# Mutating a minibinder against a bacterial four helix bundle protein

Target sequence: MTGFEELIAWQKARALCRNVYRVSRNGRFADDRDLQRQIRRAAVSIVSNIAEGYERGRKNEFAQFLLIAKGSCGEVQAQPYVALDEEYVSREEFEGLYAAALETGRVIAGLRRSILQGAP

Starting binder: VSLEEMTKAIKMKKEVSQSIEAGLAGSKATINLKREVLSVLRKLLAKAEKEGEEADVAILKSMIGRAQ

Folding the sequences together gives this model.
Amino acid sequence: MTGFEELIAWQKARALCRNVYRVSRNGRFADDRDLQRQIRRAAVSIVSNIAEGYERGRKNEFAQFLLIAKGSCGEVQAQPYVALDEEYVSREEFEGLYAAALETGRVIAGLRRSILQGAP
Amino acid sequence: VSLEEMTKAIKMKKEVSQSIEAGLAGSKATINLKREVLSVLRKLLAKAEKEGEEADVAILKSMIGRAQ
């Protein structure tokens, strides 16, 4: 499969990253520069690592980049709890970020598994 | 920046990597493709900056840094 399913993981990661930027753009979340930068850095890292692995084309390297991207998904999954506790985000915003991070992580994990199980 | 534009840029970067892996890093065609990739990425970055698309700006800056 020449890149289409691999780019689905990237597309979901980009969408998640856009959601992170949108939710953290204004108000008290934006005033907490440390948390804002941490969650944004984690979100960009997901996108960057998927793209880097895809571009290199070697399956063992791609799987390693996907593992790193999956770890960054975990950060994006965990960090909104702080934003929720501090009331920087609504419950609806929190649930949306959490669900998107979980979905992105599942797609990354599925892609990594497919690569390791026998795709050339 | 549209998803199609971003996806095209990623595919172009992969083409450069494939050409280098094939031993064509010094060829005129590969050097021109690298220049074209950077030109495309910088145009998309300028577009994202003009439209205030902060996530795309961060993503494109990362892609440009890695392409150099």
């Amino acid at each position: 499969m020449t890149g289409f399913e691999e780019l689905i993981a990237w597309q979901k990661a980009r969408a998640l990253c856009r959601n992170v930027y949108r939710v953290s753009r204004n108000g008290r979340f934006a005033d907490d520069r440390d948390l804002q930068r941490q969650i944004r850095r984690a979100a960009v890292s997901i996108v960057s690592n998927i793209a880097e692995g895809y571009e290199r084309g070697r399956k063992n390297e791609f799987a390693q980049f996907l593992l790193i991207a999956k770890g960054s998904c975990g950060e994006v999954q965990a960090q909104p709890y702080v934003a929720l506790d501090e009331e920087y985000v609504s419950r609806e915003e929190f649930e949306g970020l959490y669900a998107a991070a979980l979905e992105t992580g599942r797609v990354i994990a599925g892609l990594r598994r497919s690569i390791l199980q026998g795709a050339p | 920046v549209s998803l199609e534009e971003m996806t095209k840029a990623i595919k172009m970067k992969k083409e450069v990597s494939q050409s280098i892996e094939a031993g064509l890093a010094g060829s005129k065609a590969t050097i021109n493709l690298k220049r074209e990739v950077l030109s495309v990425l910088r145009k998309l970055l300028a577009k994202a900056e003009k439209e205030g698309e902060e996530a795309d700006v961060a993503i494109l800056k990362s892609m440009i840094g890695r392409a150099q």

Every structure and outcome here is a computed prediction, and no binding has been measured.

## Round 1: Lys14Tyr

The Lys14Tyr mutant has diminished predicted binding. Lys14, in the binder's first helix, lies against the target's Tyr54 and Glu55. Tyrosine keeps both neighbors and also reaches target Gly57, so the cost may come from removing a positive charge beside the acidic Glu55. The starting design remains the parent sequence, the one that new mutations are made on.

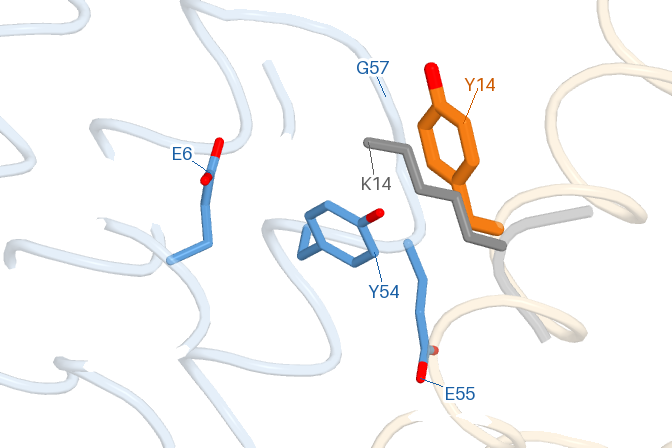
Lys14Tyr, with the old side chain in gray, the new one in orange, and target residues including Tyr54, Glu55 and Gly57 in blue. Here and below, any dashes link polar atoms that lie close in one sampled model; some don't hold up in repeat predictions, and the text doesn't count them.

## Round 2: Glu21Ala and Arg66Leu

If Glu21Ala and Arg66Leu are introduced, predicted binding stays about the same. Binder position 21, in helix 1, gives up a salt bridge to target Arg58, and position 66, in helix 3, gives up one to target Glu52. Neither seems essential, although a new bridge from binder Glu53 to target Arg18 may compensate. The pair is not kept.

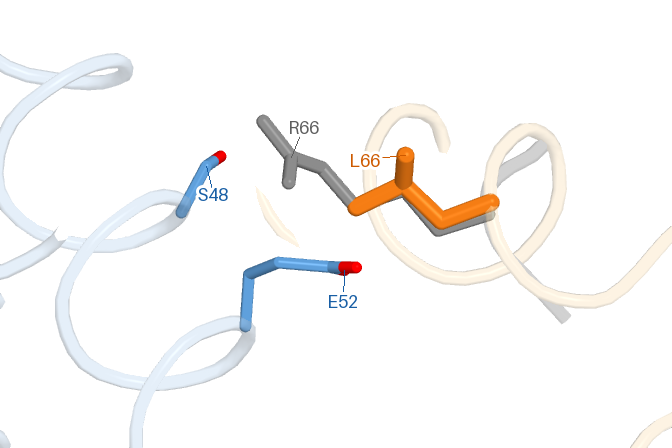
Arg66Leu beside target Ser48 and Glu52.

## Round 3: Leu3Ser and Ala55Tyr

The Leu3Ser and Ala55Tyr changes seem to hurt modelled binding badly, and both are dropped. In the parent sequence, Leu3 rests on target Trp10 and Gln11, while Ala55 in helix 3 nestles among target Cys17, Arg18 and Tyr21. The variant cannot be placed reliably. Tyrosine may be too large for alanine's niche, but losing the greasy leucine could also contribute.

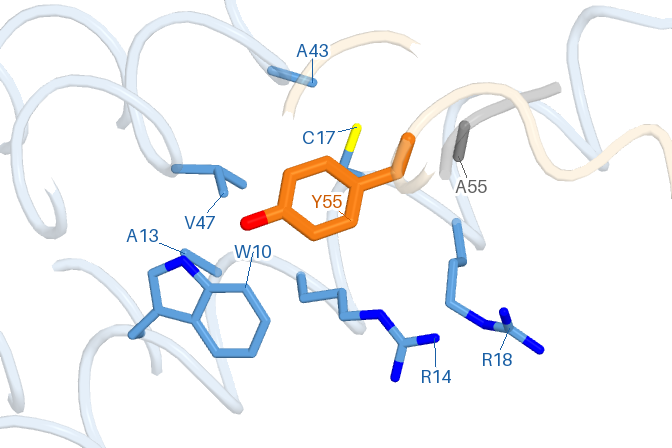
Ala55Tyr laid onto the parent's pose, with target Arg14, Cys17 and Arg18 among its neighbors.

## Round 4: Glu21Met and Asp56Gly

The predicted outcome of Glu21Met with Asp56Gly is a greatly destabilized complex, so neither stays. No dependable binding arrangement emerges. Glycine cannot make the salt bridges that binder Asp56 forms with target Arg14 and Arg18, and it tends to loosen helices. That makes it the likelier cause, since Glu21's bridge to target Arg58 looks dispensable in round 2.

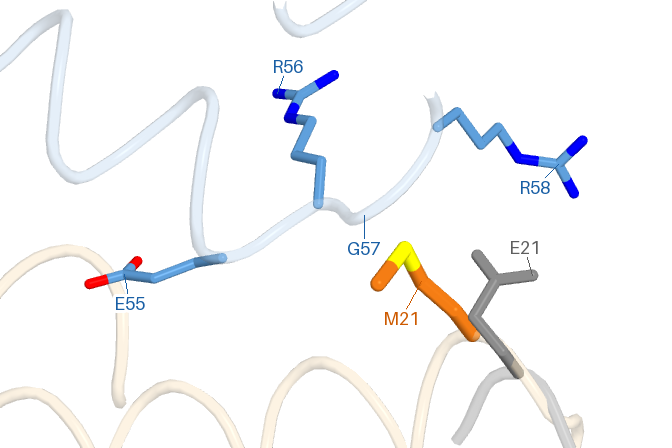
Glu21Met overlaid on the parent's pose near target Arg56 and Arg58.

## Round 5: Ile10Leu

At a glance, Ile10Leu seems to help predicted binding. Isoleucine in helix 1 contacts the target's aromatic Trp10 and Tyr54, and leucine adds target Ala51 and Glu55. The two side chains are the same size, but leucine branches farther from the backbone, which probably suits both this hydrophobic patch and the helix. Leu10 joins the parent sequence.

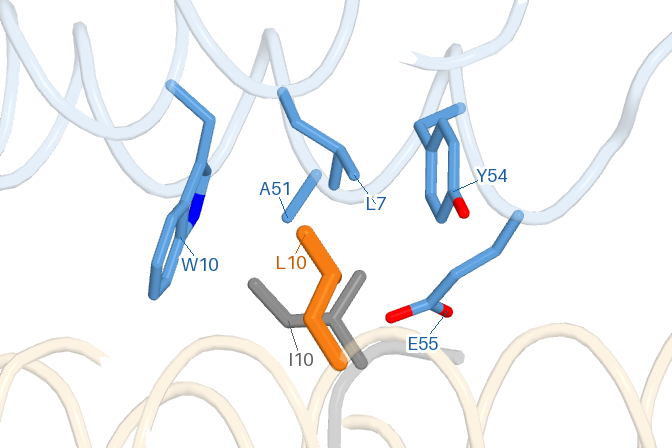
Ile10Leu among target Trp10, Ala51, Tyr54 and Glu55.

## Round 6: Lys11Met

In the Lys11Met mutant, computed binding is sharply diminished. Lys11 in helix 1 only grazes target Leu7 and Tyr54, yet with an uncharged methionine there the binder has no convincing position on the target. Such light contacts do not explain the loss. Lysine stays.

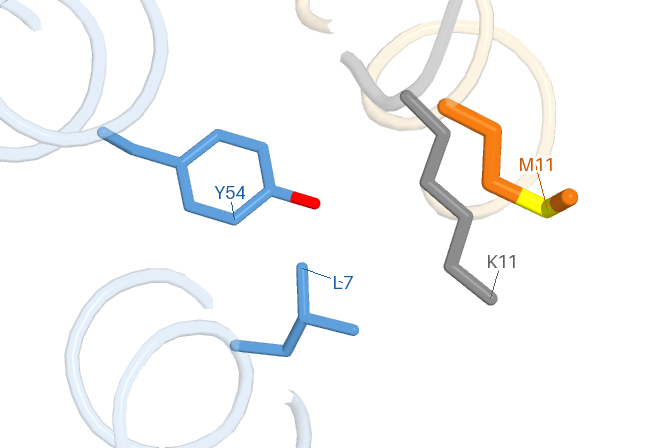
Lys11Met superimposed on the parent's pose beside target Leu7 and Tyr54.

## Round 7: Asp56Trp

If Asp56Trp is introduced, the predicted verdict is severe impairment. A bulky, neutral ring replaces the helix 3 carboxylate that pairs with target Arg14 and Arg18, and the binder's placement becomes uncertain. Both tiny glycine and large tryptophan accompany big losses here, suggesting that the missing charge matters. Asp56 is retained.

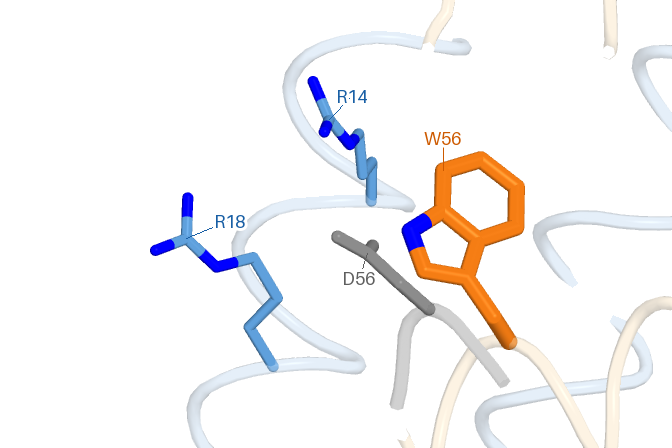
Asp56Trp with target Arg14 and Arg18.

## Round 8: Ala58Phe

The Ala58Phe change seems to hurt binding in the model and is discarded. Ala58 in helix 3 sits just within reach of target Tyr21 and Val44. Phenylalanine settles against Tyr21, but the binder's neighboring Ile59 loses touch with target Cys17. The ring may win its contact by disturbing the fit of the helix.

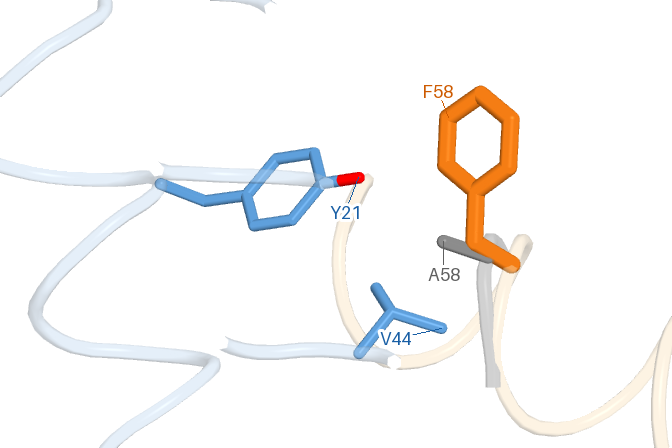
Ala58Phe next to target Tyr21 and Val44.

## Round 9: Glu21Arg and Ser62Gln

Together, Glu21Arg and Ser62Gln are predicted to destabilize the complex heavily, and neither is kept. In the parent sequence, Glu21 brushes target Arg56 and Arg58, and Ser62 in helix 3 hydrogen bonds to target Ser48. The variant yields no trustworthy structure of the complex. Repulsion between arginines and crowding by the longer glutamine are both plausible.

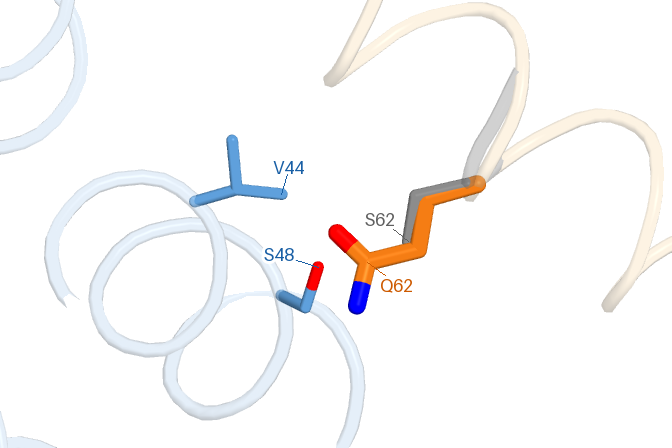
Ser62Gln laid onto the parent's pose by target Val44 and Ser48.

## Round 10: Leu3Thr and Arg66Tyr

On a quick pass, Leu3Thr with Arg66Tyr seems neutral for predicted binding. Threonine keeps leucine's contact with target Gln11 and adds a hydrogen bond to target Arg14. Tyrosine loses arginine's salt bridge to target Glu52 and hardly reaches that residue. Gain and loss may cancel, and the parent sequence stands.

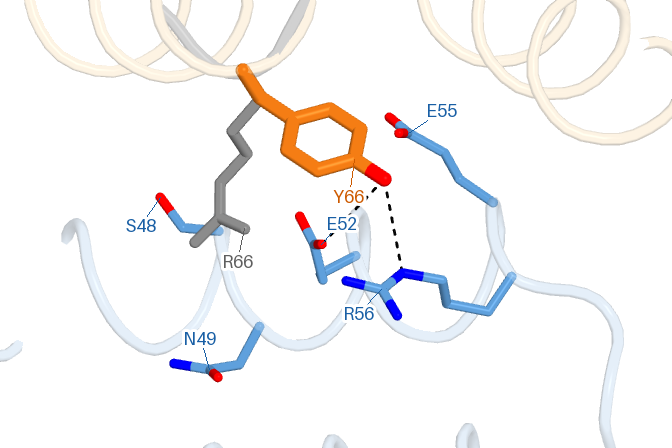
Arg66Tyr near target Ser48, Glu52 and Glu55.

## Round 11: Val16Leu and Glu21Gln

The double mutant Val16Leu and Glu21Gln shows enhanced predicted binding. Where glutamate only skims target Arg56, Gln21 lies against it and hydrogen bonds to its backbone. An amide can donate a hydrogen bond, which a carboxylate cannot. Binder Ser17 and Gln18 also gain bonds to the backbone of target Glu55 and Arg56, respectively.

Position 16 makes no lasting target contact before or after, though leucine could steady helix 1. The credit cannot be divided, and both mutations enter the parent sequence.

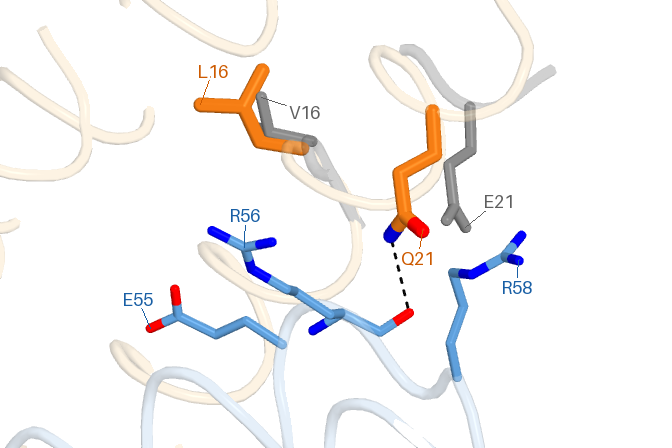
Glu21Gln and Val16Leu, with target Glu55, Arg56 and Arg58.

## Round 12: Glu54Lys

With Glu54Lys introduced, the computed verdict is essentially no change. Reversing this helix 3 charge removes salt bridges to target Arg25 and Arg40, while contact with target Tyr21 survives. Those bridges may be worth little because water competes for the charges. The mutation is not adopted.

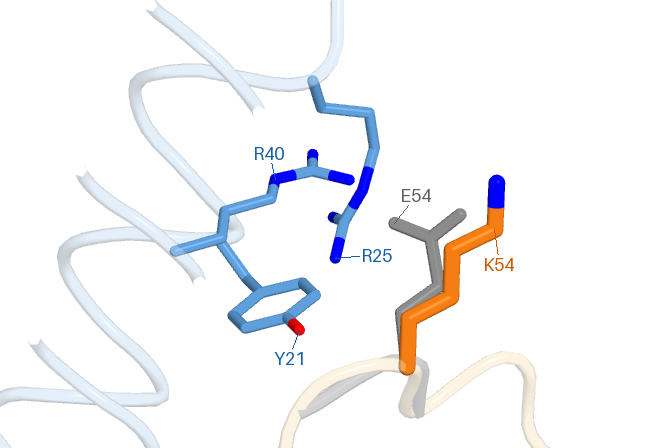
Glu54Lys with target Tyr21, Arg25 and Arg40.

## Round 13: Lys13Ala

The Lys13Ala change seems to help modelled binding and is carried forward. Alanine still touches target Glu55 but lacks lysine's salt bridge to it, and binder Arg66 goes from a salt bridge to simple contact with target Glu52. The contacts do not explain the gain, but alanine's small size and preference for helices may help seat helix 1.

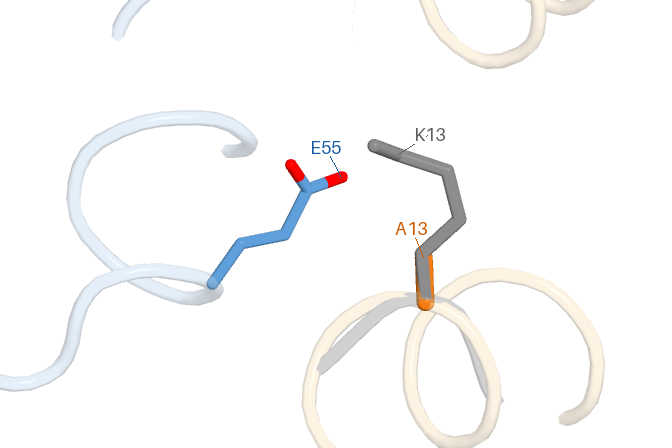
Lys13Ala beside target Glu55.

## Round 14: Ser62Ala and Gly65Ala

The expected outcome of Ser62Ala with Gly65Ala is a complex about as stable as before. Binder position 62 loses its hydrogen bond to target Ser48, and position 65, also in helix 3, has no consistent target contact either way. Taken with round 9, this hints that small size matters more at 62 than the hydroxyl does. Neither alanine is kept.

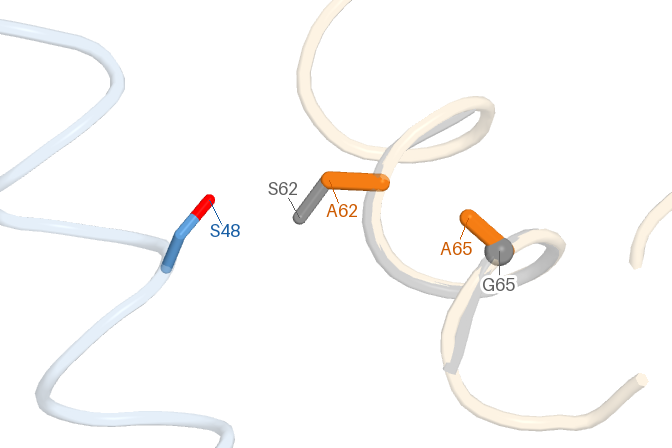
Ser62Ala and Gly65Ala, with target Ser48.

## Round 15: Gln21Trp

A quick look at Gln21Trp suggests it hurts predicted binding. Tryptophan still leans on target Arg56 but loses the hydrogen bond to its backbone. Binder Lys14 and Gln18 also lose bonds to the backbone of target Tyr54 and Glu55, as though the ring nudges helix 1 out of place. Glutamine stays.

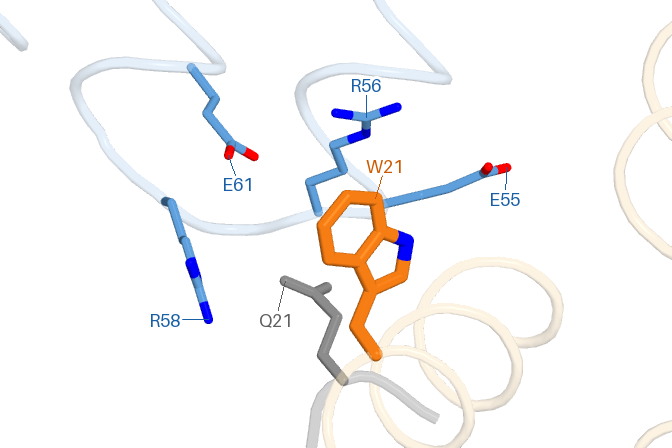
Gln21Trp near target Glu55, Arg56 and Arg58.

## Round 16: Ser17Arg

In the Ser17Arg mutant, predicted binding is preserved. This helix 1 position trades a hydrogen bond to the backbone of target Glu55 for salt bridges with target Glu52 and Glu55. It also brings a positive charge close to target Arg56, which may offset the benefit. The parent sequence keeps serine.

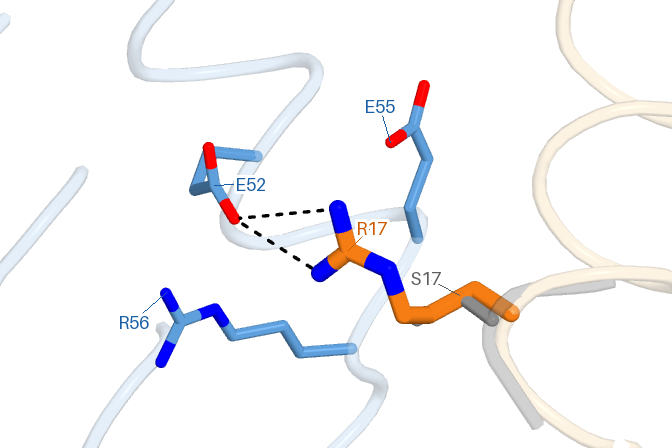
Ser17Arg among target Glu52, Glu55 and Arg56.

## Round 17: Gly52Glu

If Gly52Glu is introduced, little change in binding is expected. The position lies in a binder loop at the fringe of target Arg25, and glutamate forms no salt bridge despite its complementary charge. It is not carried forward.

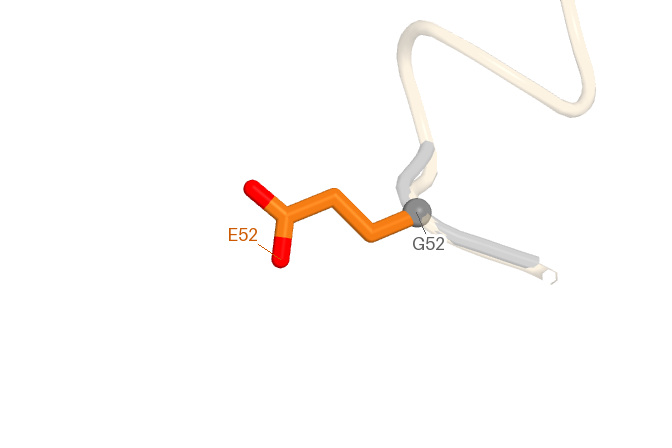
Gly52Glu, with no target residue close enough to be drawn.

## Round 18: Gln18Glu

The Gln18Glu change seems to do next to nothing to computed binding. Gln18 in helix 1 hydrogen bonds to the backbone of target Glu55 and Arg56, whereas glutamate holds no stable contact. Neighboring binder residues may be enough to secure this stretch. Glutamine remains.

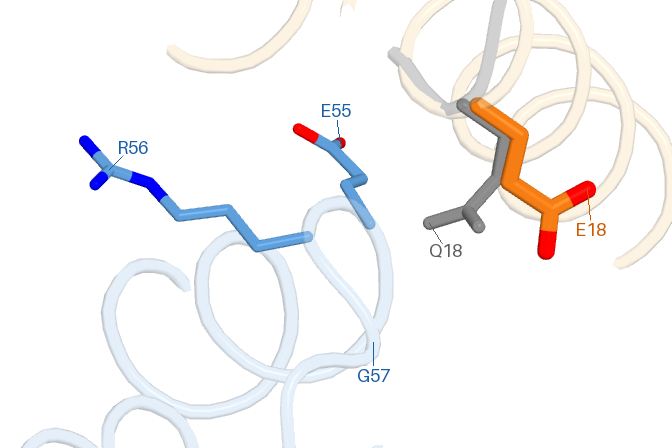
Gln18Glu alongside target Glu55, Arg56 and Gly57.

## What this target wants from a binder

The best design carries Ile10Leu, Lys13Ala, Val16Leu and Glu21Gln. It is predicted to bind far better than the start, with a confidently modelled interface.

Final binder: VSLEEMTKALKMAKELSQSIQAGLAGSKATINLKREVLSVLRKLLAKAEKEGEEADVAILKSMIGRAQ

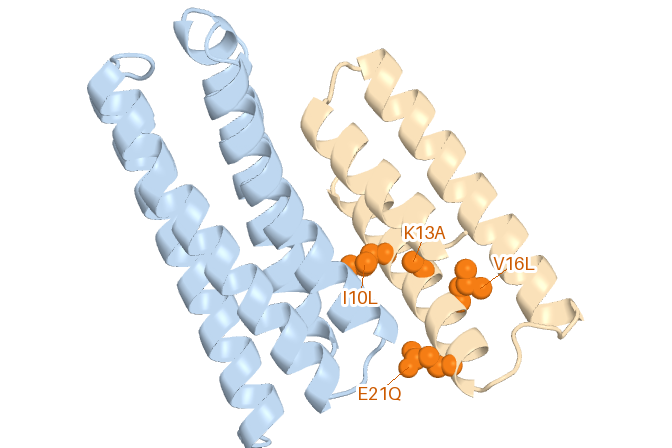
The whole final complex, with the target in pale blue, the binder in pale orange, and side chains that differ from the start as orange spheres.

Along binder helix 1, the predictions favor leucine at 10 against target Trp10 and Tyr54, alanine at 13, and lysines at 11 and 14. They also favor glutamine at 21, bonded to the backbone of target Arg56, in combination with leucine at 16.

Along binder helix 3, they favor aspartate at 56 to meet target Arg14 and Arg18, and a small side chain at 58. Small residues probably suit 55 and 62 too, though that evidence comes from paired mutations.

The choices to avoid, by these predictions, are aromatic rings at binder positions 14, 21, 56, 58 and probably 55, and methionine at 11. Salt bridges from binder positions 13, 54 and 66 appear dispensable, so a close fit of the two helices seems to count for more than additional charge pairs.